# Exploring an antibody interface with gas vesicle protein K

The target is gas vesicle protein K from unclassified Candidatus Rokubacteria: MEALREELERRVDGVTSRWNANPEDVQRSVAKLVLTLVEFLRKLFERQALRRMEAKTLTPDQTEAIGLALMRLEETIQDMAKRFDLAPEDLNLDLGPLGRLT

The starting design is an antibody Fv: VH: EVQLVQSGAEVKKPGSSVKVSCKASGYSFKYYAISWVRQAPGQGLEWMGVILPGRGRTNYAQKFQGRVTITADESTSTAYMELSSLRSEDTAVYYCARHALPFSTLLDYWGQGTLVTVSS VL: NFMLTQPHSVSESPGKTVTISCTRSSGNIGSNDVQWYQQRPGSAPTTVIYEDDQRPSGVPDRFSGSIDSSSNSASLTISGLKTEDEADYYCQSYDSSLHELVFGGGTKLTVL

Computed backbone of the complex, before any changes:
Amino acid sequence: MEALREELERRVDGVTSRWNANPEDVQRSVAKLVLTLVEFLRKLFERQALRRMEAKTLTPDQTEAIGLALMRLEETIQDMAKRFDLAPEDLNLDLGPLGRLT
Amino acid sequence: EVQLVQSGAEVKKPGSSVKVSCKASGYSFKYYAISWVRQAPGQGLEWMGVILPGRGRTNYAQKFQGRVTITADESTSTAYMELSSLRSEDTAVYYCARHALPFSTLLDYWGQGTLVTVSS
Amino acid sequence: NFMLTQPHSVSESPGKTVTISCTRSSGNIGSNDVQWYQQRPGSAPTTVIYEDDQRPSGVPDRFSGSIDSSSNSASLTISGLKTEDEADYYCQSYDSSLHELVFGGGTKLTVL
Repeated sequence: MEALREELERRVDGVTSRWNANPEDVQRSVAKLVLTLVEFLRKLFERQALRRMEAKTLTPDQTEAIGLALMRLEETIQDMAKRFDLAPEDLNLDLGPLGRLT
Repeated sequence: EVQLVQSGAEVKKPGSSVKVSCKASGYSFKYYAISWVRQAPGQGLEWMGVILPGRGRTNYAQKFQGRVTITADESTSTAYMELSSLRSEDTAVYYCARHALPFSTLLDYWGQGTLVTVSS
Repeated sequence: NFMLTQPHSVSESPGKTVTISCTRSSGNIGSNDVQWYQQRPGSAPTTVIYEDDQRPSGVPDRFSGSIDSSSNSASLTISGLKTEDEADYYCQSYDSSLHELVFGGGTKLTVL
């Protein structure tokens, strides 16, 4: 949690320092900020879901719904990043071993 | 209950290929990634690659790139790992294992293992 | 990329405590979750610790995990050792530069 908070603060500082340069840079910078926050929330939800699964406190239906939701959220983050010409490293996006596509 | 049941042991000659199957049950096959991990006799675990069946998304360890192919058949809930150009050092038990969530690095369920023996 | 180094073997008497180390060769051990698997002879691995220090349902609380940033290592601690704890133990992490899972070399625990 603390490491993730510090990473978010660094990215926010970098984005806001460029806001006076160019309108397209502002749009890209705002998108970067928003998507960085969404990615942070995705990681948080995934961690909580994993703890519930490994504690056996979820039904099979709930487990399936969470898996699908996390997949769709990741796809949305990547789609939005592509629309704003942002690379996965710009967002600290970590997809585990599935992050390398074939 | 989640189960991964693998195909039986195989004996292969050097230069050939092997294809191991992993039938999943007890969960929604298409939403959970499956990794393949091998273990040579008396040795440790070695990650080979992963597939997310519903998306066909794969990734292979650098060591096996070009020799391994991982596929999945949603209609039978079965993943496959094919290793080509077999050598004696490929003699190992091959495991399939399920990732706990699509992007989790935890392997929470494992198949029973498939011994592949490559004899010259 | 990095390696995870474990002692080849450890041994201890029933009722005692053992600690198995897992040292990351480069980068920060805390950057990625560490899992611990138990493998009994002839069996597939099973999870005893995930996310550094979490136990799955059914794993006794005498199994614990920890991270030490100063030595860049993870540790599996088993207290109140029982003969059924005799097994191979593997740590596992993730290499974000290669997008690969990384296993330690494994540790054979003997309970004498």

The site combines a helical surface between Arg42 and Gln78, where charged residues surround nonpolar ones, with a loop from Asp94 to Leu101. Antibody residues carry H: or L: for heavy or light chain and are numbered sequentially along each chain; target residues have no prefix.

All structures and binding changes here are computed predictions, not measurements. Each variant is built on and compared with the reference, the best design so far.

## CDR-H3 and the light chain

What happens with H:D108N in CDR-H3 and L:Y94L in CDR-L3?

Prediction: The pair is computed to be favorable and becomes the reference. H:Asp108 sits against Glu54, another acid, whereas asparagine hydrogen bonds to it, plausibly relieving repulsion. L:Leu94 gives up tyrosine's hydrogen bonds to Asp94 and the Gly96 backbone but still rests on Gly96 and Pro97. Either substitution could account for the gain.

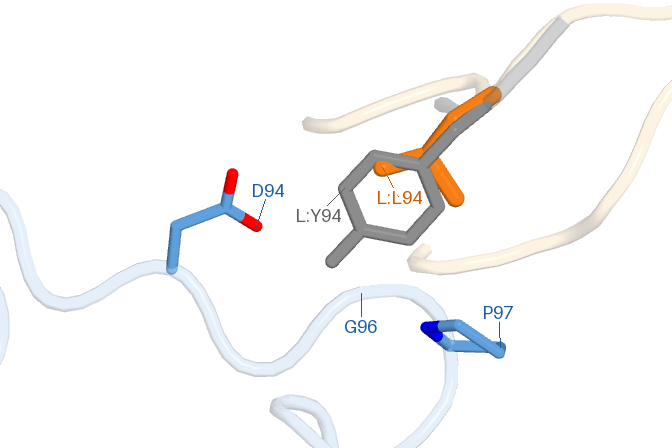
L:Y94L beside Asp94, Gly96 and Pro97, with the old side chain gray, the new one orange and target residues blue. Dashes in these pictures mark polar contacts in a single prediction; the text goes by what most predictions agree on, which may be fewer bonds.

How does H:S104R in CDR-H3 fare with L:Y50V in the framework?

Prediction: This variant is computed to be strongly unfavorable. H:Arg104 loses serine's backbone hydrogen bond to Glu46 and brings positive charge near Arg47. L:Tyr50 spans Leu50, Arg51 and Glu54, while the shorter valine reaches only Glu54. Repulsion and thinner packing may both contribute.

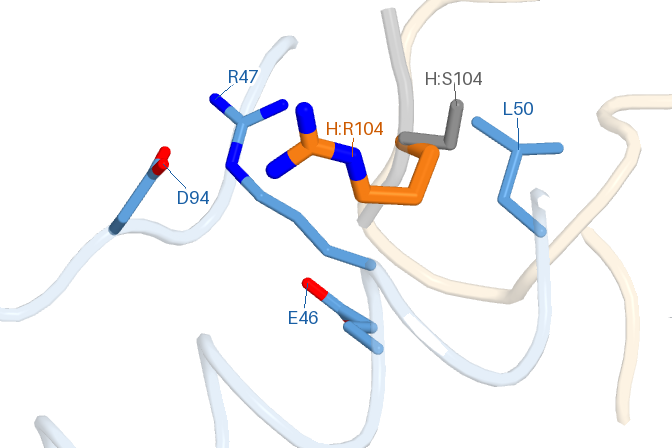
H:S104R with Glu46, Arg47, Leu50 and Asp94.

## CDR-H2 and the surrounding loops

What follows from H:Y31V in CDR-H1, H:R57F in CDR-H2 and L:S57F in CDR-L2?

Prediction: Together they are computed to be favorable, and all three carry forward. H:Val31 keeps tyrosine's contact with Leu68 but not those with Glu64 and Met71. H:Phe57 lies against Leu98, Arg100 and Leu101, without arginine's hydrogen bond to the Leu98 backbone. L:Phe57 preserves serine's contacts from Glu54 to Lys56. These contacts offer no clear cause for the gain.

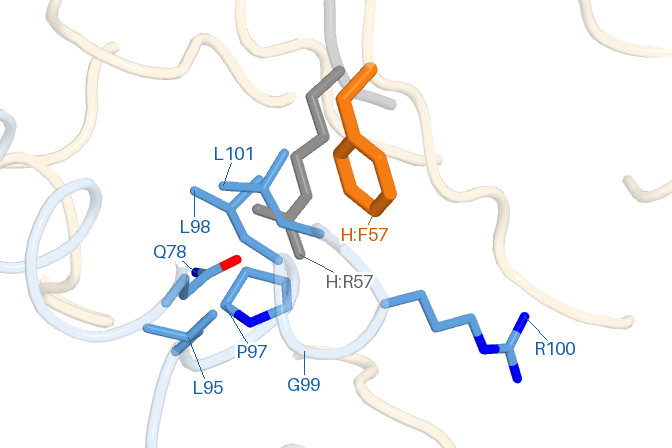
H:R57F with Leu98, Arg100 and Leu101.

What if glutamate enters CDR-H2 and CDR-L1, through H:R55E and L:D33E?

Prediction: The result is computed to be unfavorable. H:Arg55 touches Leu101 in the reference, but its replacement puts an acid near Glu75. L:Glu33 keeps aspartate's charge yet loses its salt bridge to Arg47, suggesting that side-chain length matters there too.

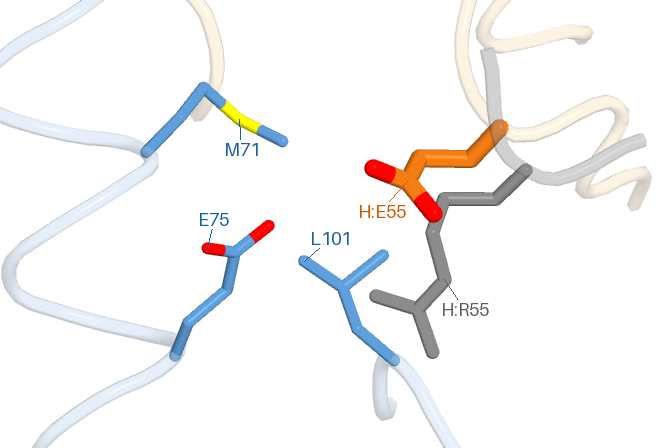
H:R55E with Met71, Glu75 and Leu101.

## Around Glu54 and Glu64

How do H:N108Y and the reversion L:F57S affect the interface?

Prediction: Their effect is computed to be neutral, so the reference stays. H:Tyr108 still hydrogen bonds to Glu54. L:Ser57 loses packing against Ala55 and Lys56 but retains the bond between its backbone and that of Glu54, which needs no particular side chain.

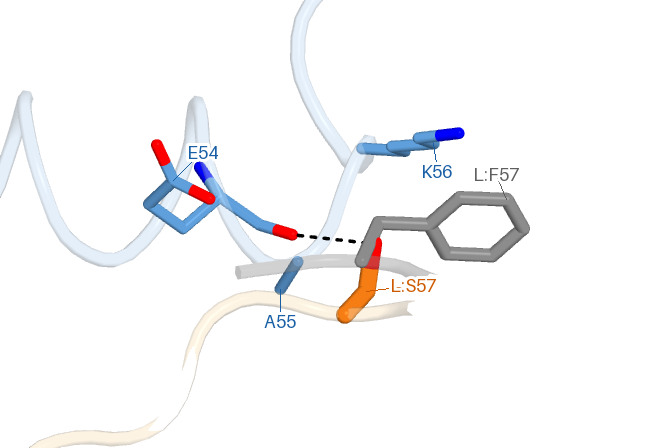
L:F57S with Glu54, Ala55 and Lys56.

What about H:Y27G in CDR-H1 together with H:N108T?

Prediction: The pair is computed to make little difference and is not kept. H:Tyr27 only grazes Glu64, as does glycine, so there is little contact to lose. H:Thr108 maintains the hydrogen bond to Glu54, suggesting that several uncharged donors can serve here.

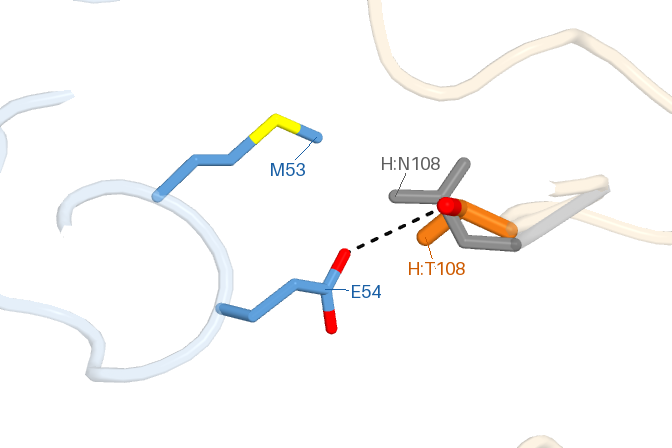
H:N108T with Met53 and Glu54.

What comes of combining H:Y32D in CDR-H1, H:R55S and L:Y50R?

Prediction: The combination is computed to be strongly unfavorable. No reliable bound arrangement emerges, so only the old contacts offer clues. H:Tyr32 meets Gly67 and the Thr63 backbone, H:Arg55 touches Leu101, and L:Tyr50 covers Leu50, Arg51 and Glu54. Replacing that last ring with a positive charge near Arg51 may be costly.

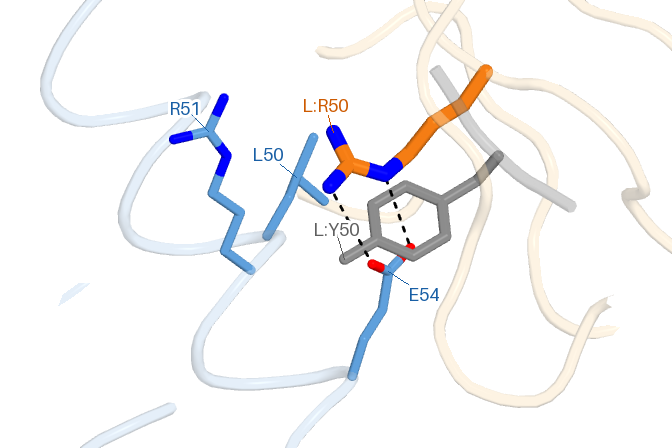
L:Y50R with Leu50, Arg51 and Glu54.

## CDR-H1 and the edges of the site

Where do H:Y32Q and the reversion H:F57R lead?

Prediction: This variant is computed to be favorable and takes over as the reference. H:Arg57 forms a salt bridge with Glu74 and a hydrogen bond to the Leu98 backbone, neither of which a phenyl ring can supply. H:Gln32 loses tyrosine's bond to Thr63 and makes only faint contact, while neighboring H:Val31 gains Glu64 and Gly67. Both the charge pairing and a resettled CDR-H1 could help.

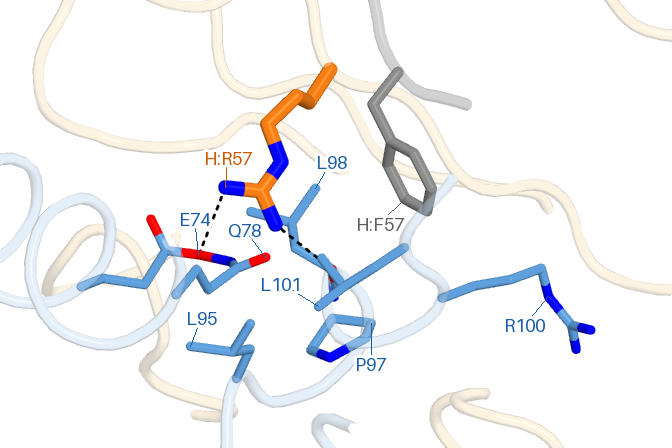
H:F57R with Glu74, Leu98, Arg100 and Leu101.

What do H:V31H and the CDR-H3 substitution H:L106A do?

Prediction: They are computed to be strongly unfavorable. H:His31 keeps Leu68 and Met71 but loses valine's contacts with Glu64 and Gly67, perhaps because a ring fits less closely against the helix. Shortening H:Leu106 removes its packing against Glu54, and the hydrogen bond from H:Tyr109 to Lys56 also disappears.

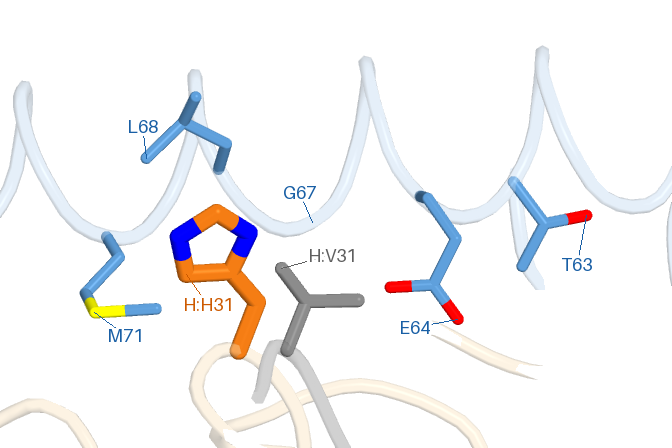
H:V31H with Glu64, Gly67, Leu68 and Met71.

How does the design respond to H:R98L in CDR-H3, L:F57Y in CDR-L2 and L:L98G in CDR-L3?

Prediction: The trio is computed to be unfavorable. L:Tyr57 reproduces phenylalanine's contacts, and replacing H:Arg98 removes only a marginal contact with Met53. L:Gly98 loses leucine's backbone hydrogen bond to Arg100, possibly because glycine loosens the loop, though its share of the cost is uncertain.

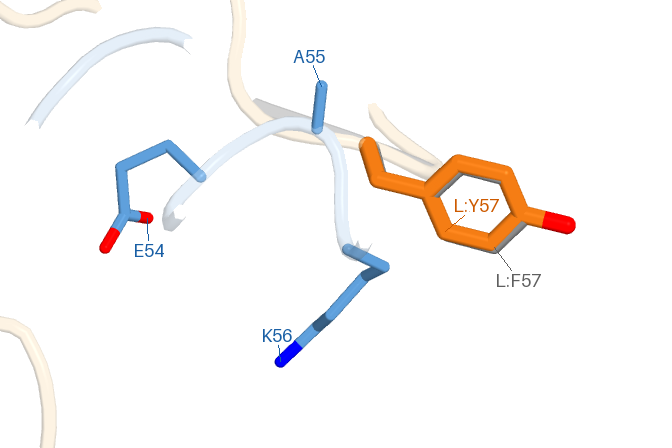
L:F57Y with Glu54, Ala55 and Lys56.

## The CDR-H3 core and its flanks

What is the effect of H:L101K and H:N108H, both in CDR-H3?

Prediction: It is computed to be strongly unfavorable, and the antibody cannot be placed with confidence. In the reference, H:Leu101 nestles among Glu46, Ala49, Leu50, Met53 and Leu70. Burying lysine's charge in this mostly nonpolar patch is a likely problem, although histidine might also disturb the bond that H:Asn108 makes to Glu54.

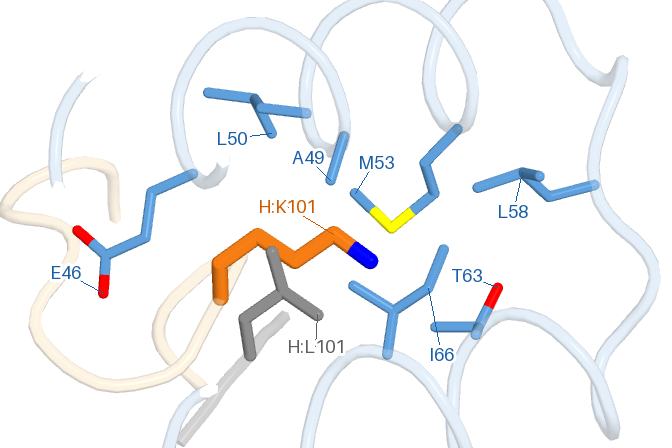
H:L101K with Glu46, Ala49, Leu50 and Met53.

What happens when H:F103M in CDR-H3 accompanies L:F57K?

Prediction: The outcome is computed to be neutral, leaving the reference in place. H:Phe103 contacts Met71, Glu74, Leu95 and Leu98, whereas methionine retains only Glu74. The contacts do not explain why that loss is tolerated. L:Lys57 keeps the same backbone bond and packing as phenylalanine.

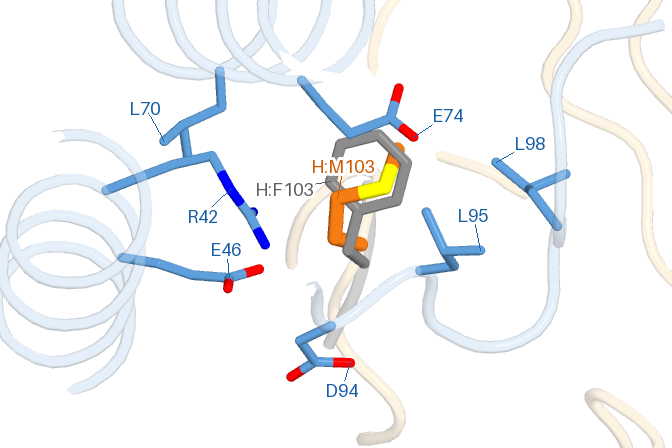
H:F103M with Glu46, Glu74, Leu95 and Leu98.

How does H:V31H fare alongside L:P56R in CDR-L2?

Prediction: This pairing is computed to be strongly unfavorable. L:Arg56 gains a salt bridge to Glu54, which proline hardly reaches, but H:His31 again loses Glu64 and Gly67, and the bridge from H:Arg57 to Glu74 breaks. Two large setbacks cast suspicion on the histidine, although neither isolates it.

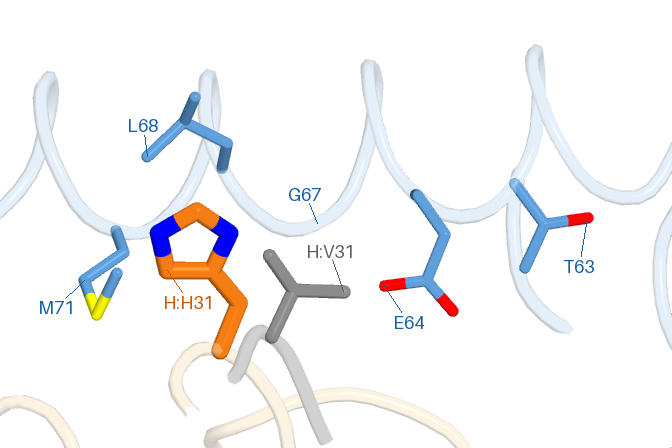
H:V31H with Thr63, Glu64, Gly67, Leu68 and Met71.

What about larger rings, with H:F103W in CDR-H3 and L:H99Y in CDR-L3?

Prediction: The change is computed to be neutral and is not adopted. H:Trp103 keeps phenylalanine's contacts and adds packing against Glu46. L:Tyr99 meets Pro97, Gly99 and Arg100 just as histidine does. Both sites appear to have room for extra bulk.

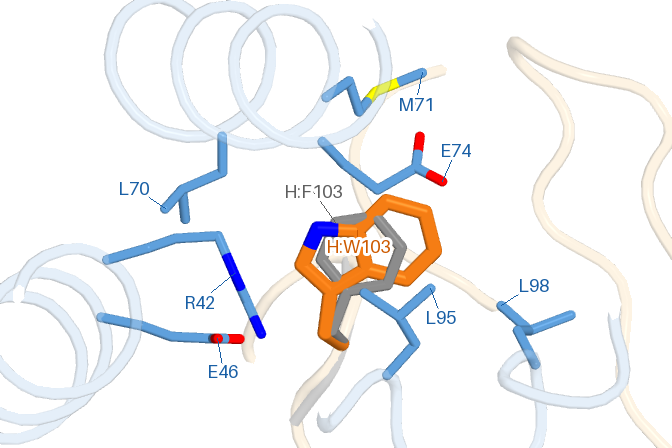
H:F103W with Glu46, Met71, Glu74, Leu95 and Leu98.

What results from H:L52V in CDR-H2, H:L101I in CDR-H3 and L:E51S in CDR-L2?

Prediction: These substitutions are computed to be unfavorable. H:Val52 retains Met71 and Leu98, but H:Ile101, branched differently from leucine, no longer reaches Leu70. L:Ser51 forfeits glutamate's salt bridges to Arg47 and Arg51, a plausible cost at this basic patch.

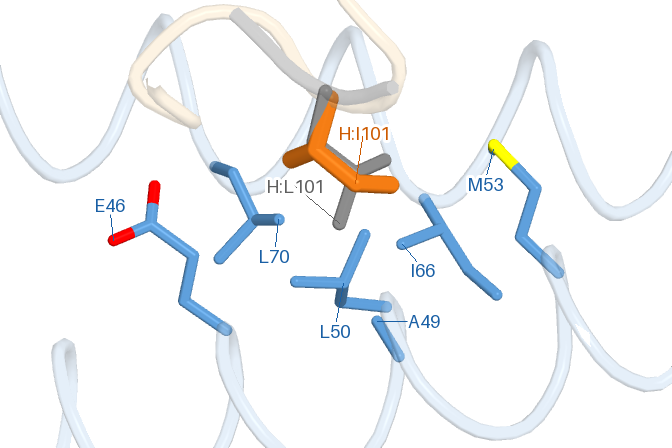
H:L101I with Ala49, Leu50, Met53 and Leu70.

## The whole interface

The best design carries H:Y31V, H:Y32Q, H:D108N, L:S57F and L:Y94L. It is computed to be far more favorable than the start, with a confidently predicted interface.

Its sequence is: VH: EVQLVQSGAEVKKPGSSVKVSCKASGYSFKVQAISWVRQAPGQGLEWMGVILPGRGRTNYAQKFQGRVTITADESTSTAYMELSSLRSEDTAVYYCARHALPFSTLLNYWGQGTLVTVSS VL: NFMLTQPHSVSESPGKTVTISCTRSSGNIGSNDVQWYQQRPGSAPTTVIYEDDQRPFGVPDRFSGSIDSSSNSASLTISGLKTEDEADYYCQSLDSSLHELVFGGGTKLTVL

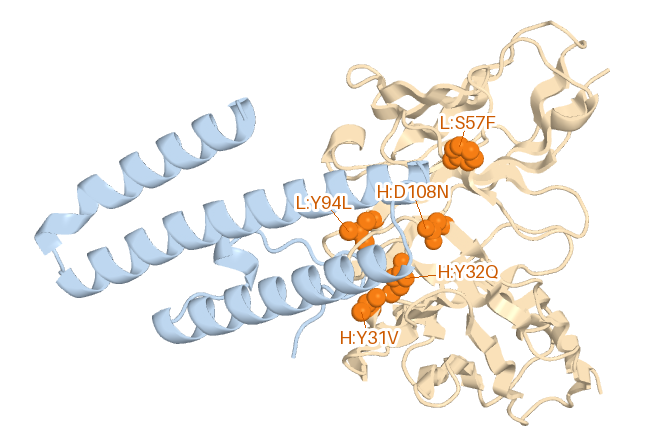
The final complex, with the target pale blue, the antibody pale orange and side chains that differ from the start as orange spheres.

Because substitutions come in groups, preferences at single positions are inferences. The predictions favor a nonpolar center, with H:Leu101 against Leu50, Met53 and Leu70, and phenylalanine, tryptophan or methionine at H:103. Around it they favor compact H:Val31 on the helix, aromatic L:Tyr50 across Leu50 and Arg51, and leucines at H:106 and L:94 against Glu54 and Pro97, respectively.

At the edges, they favor complementary charges: L:Asp33 and L:Glu51 toward the Arg47 and Arg51 patch, and H:Arg57 toward Glu74. An uncharged hydrogen bond donor such as asparagine at H:108 suits Glu54, while L:57 bonds through its backbone and accepts varied side chains. The predictions favor avoiding charge in the nonpolar center, like charges beside Arg47, Glu54 or Glu75, histidine at H:31, and loss of the ring at L:50.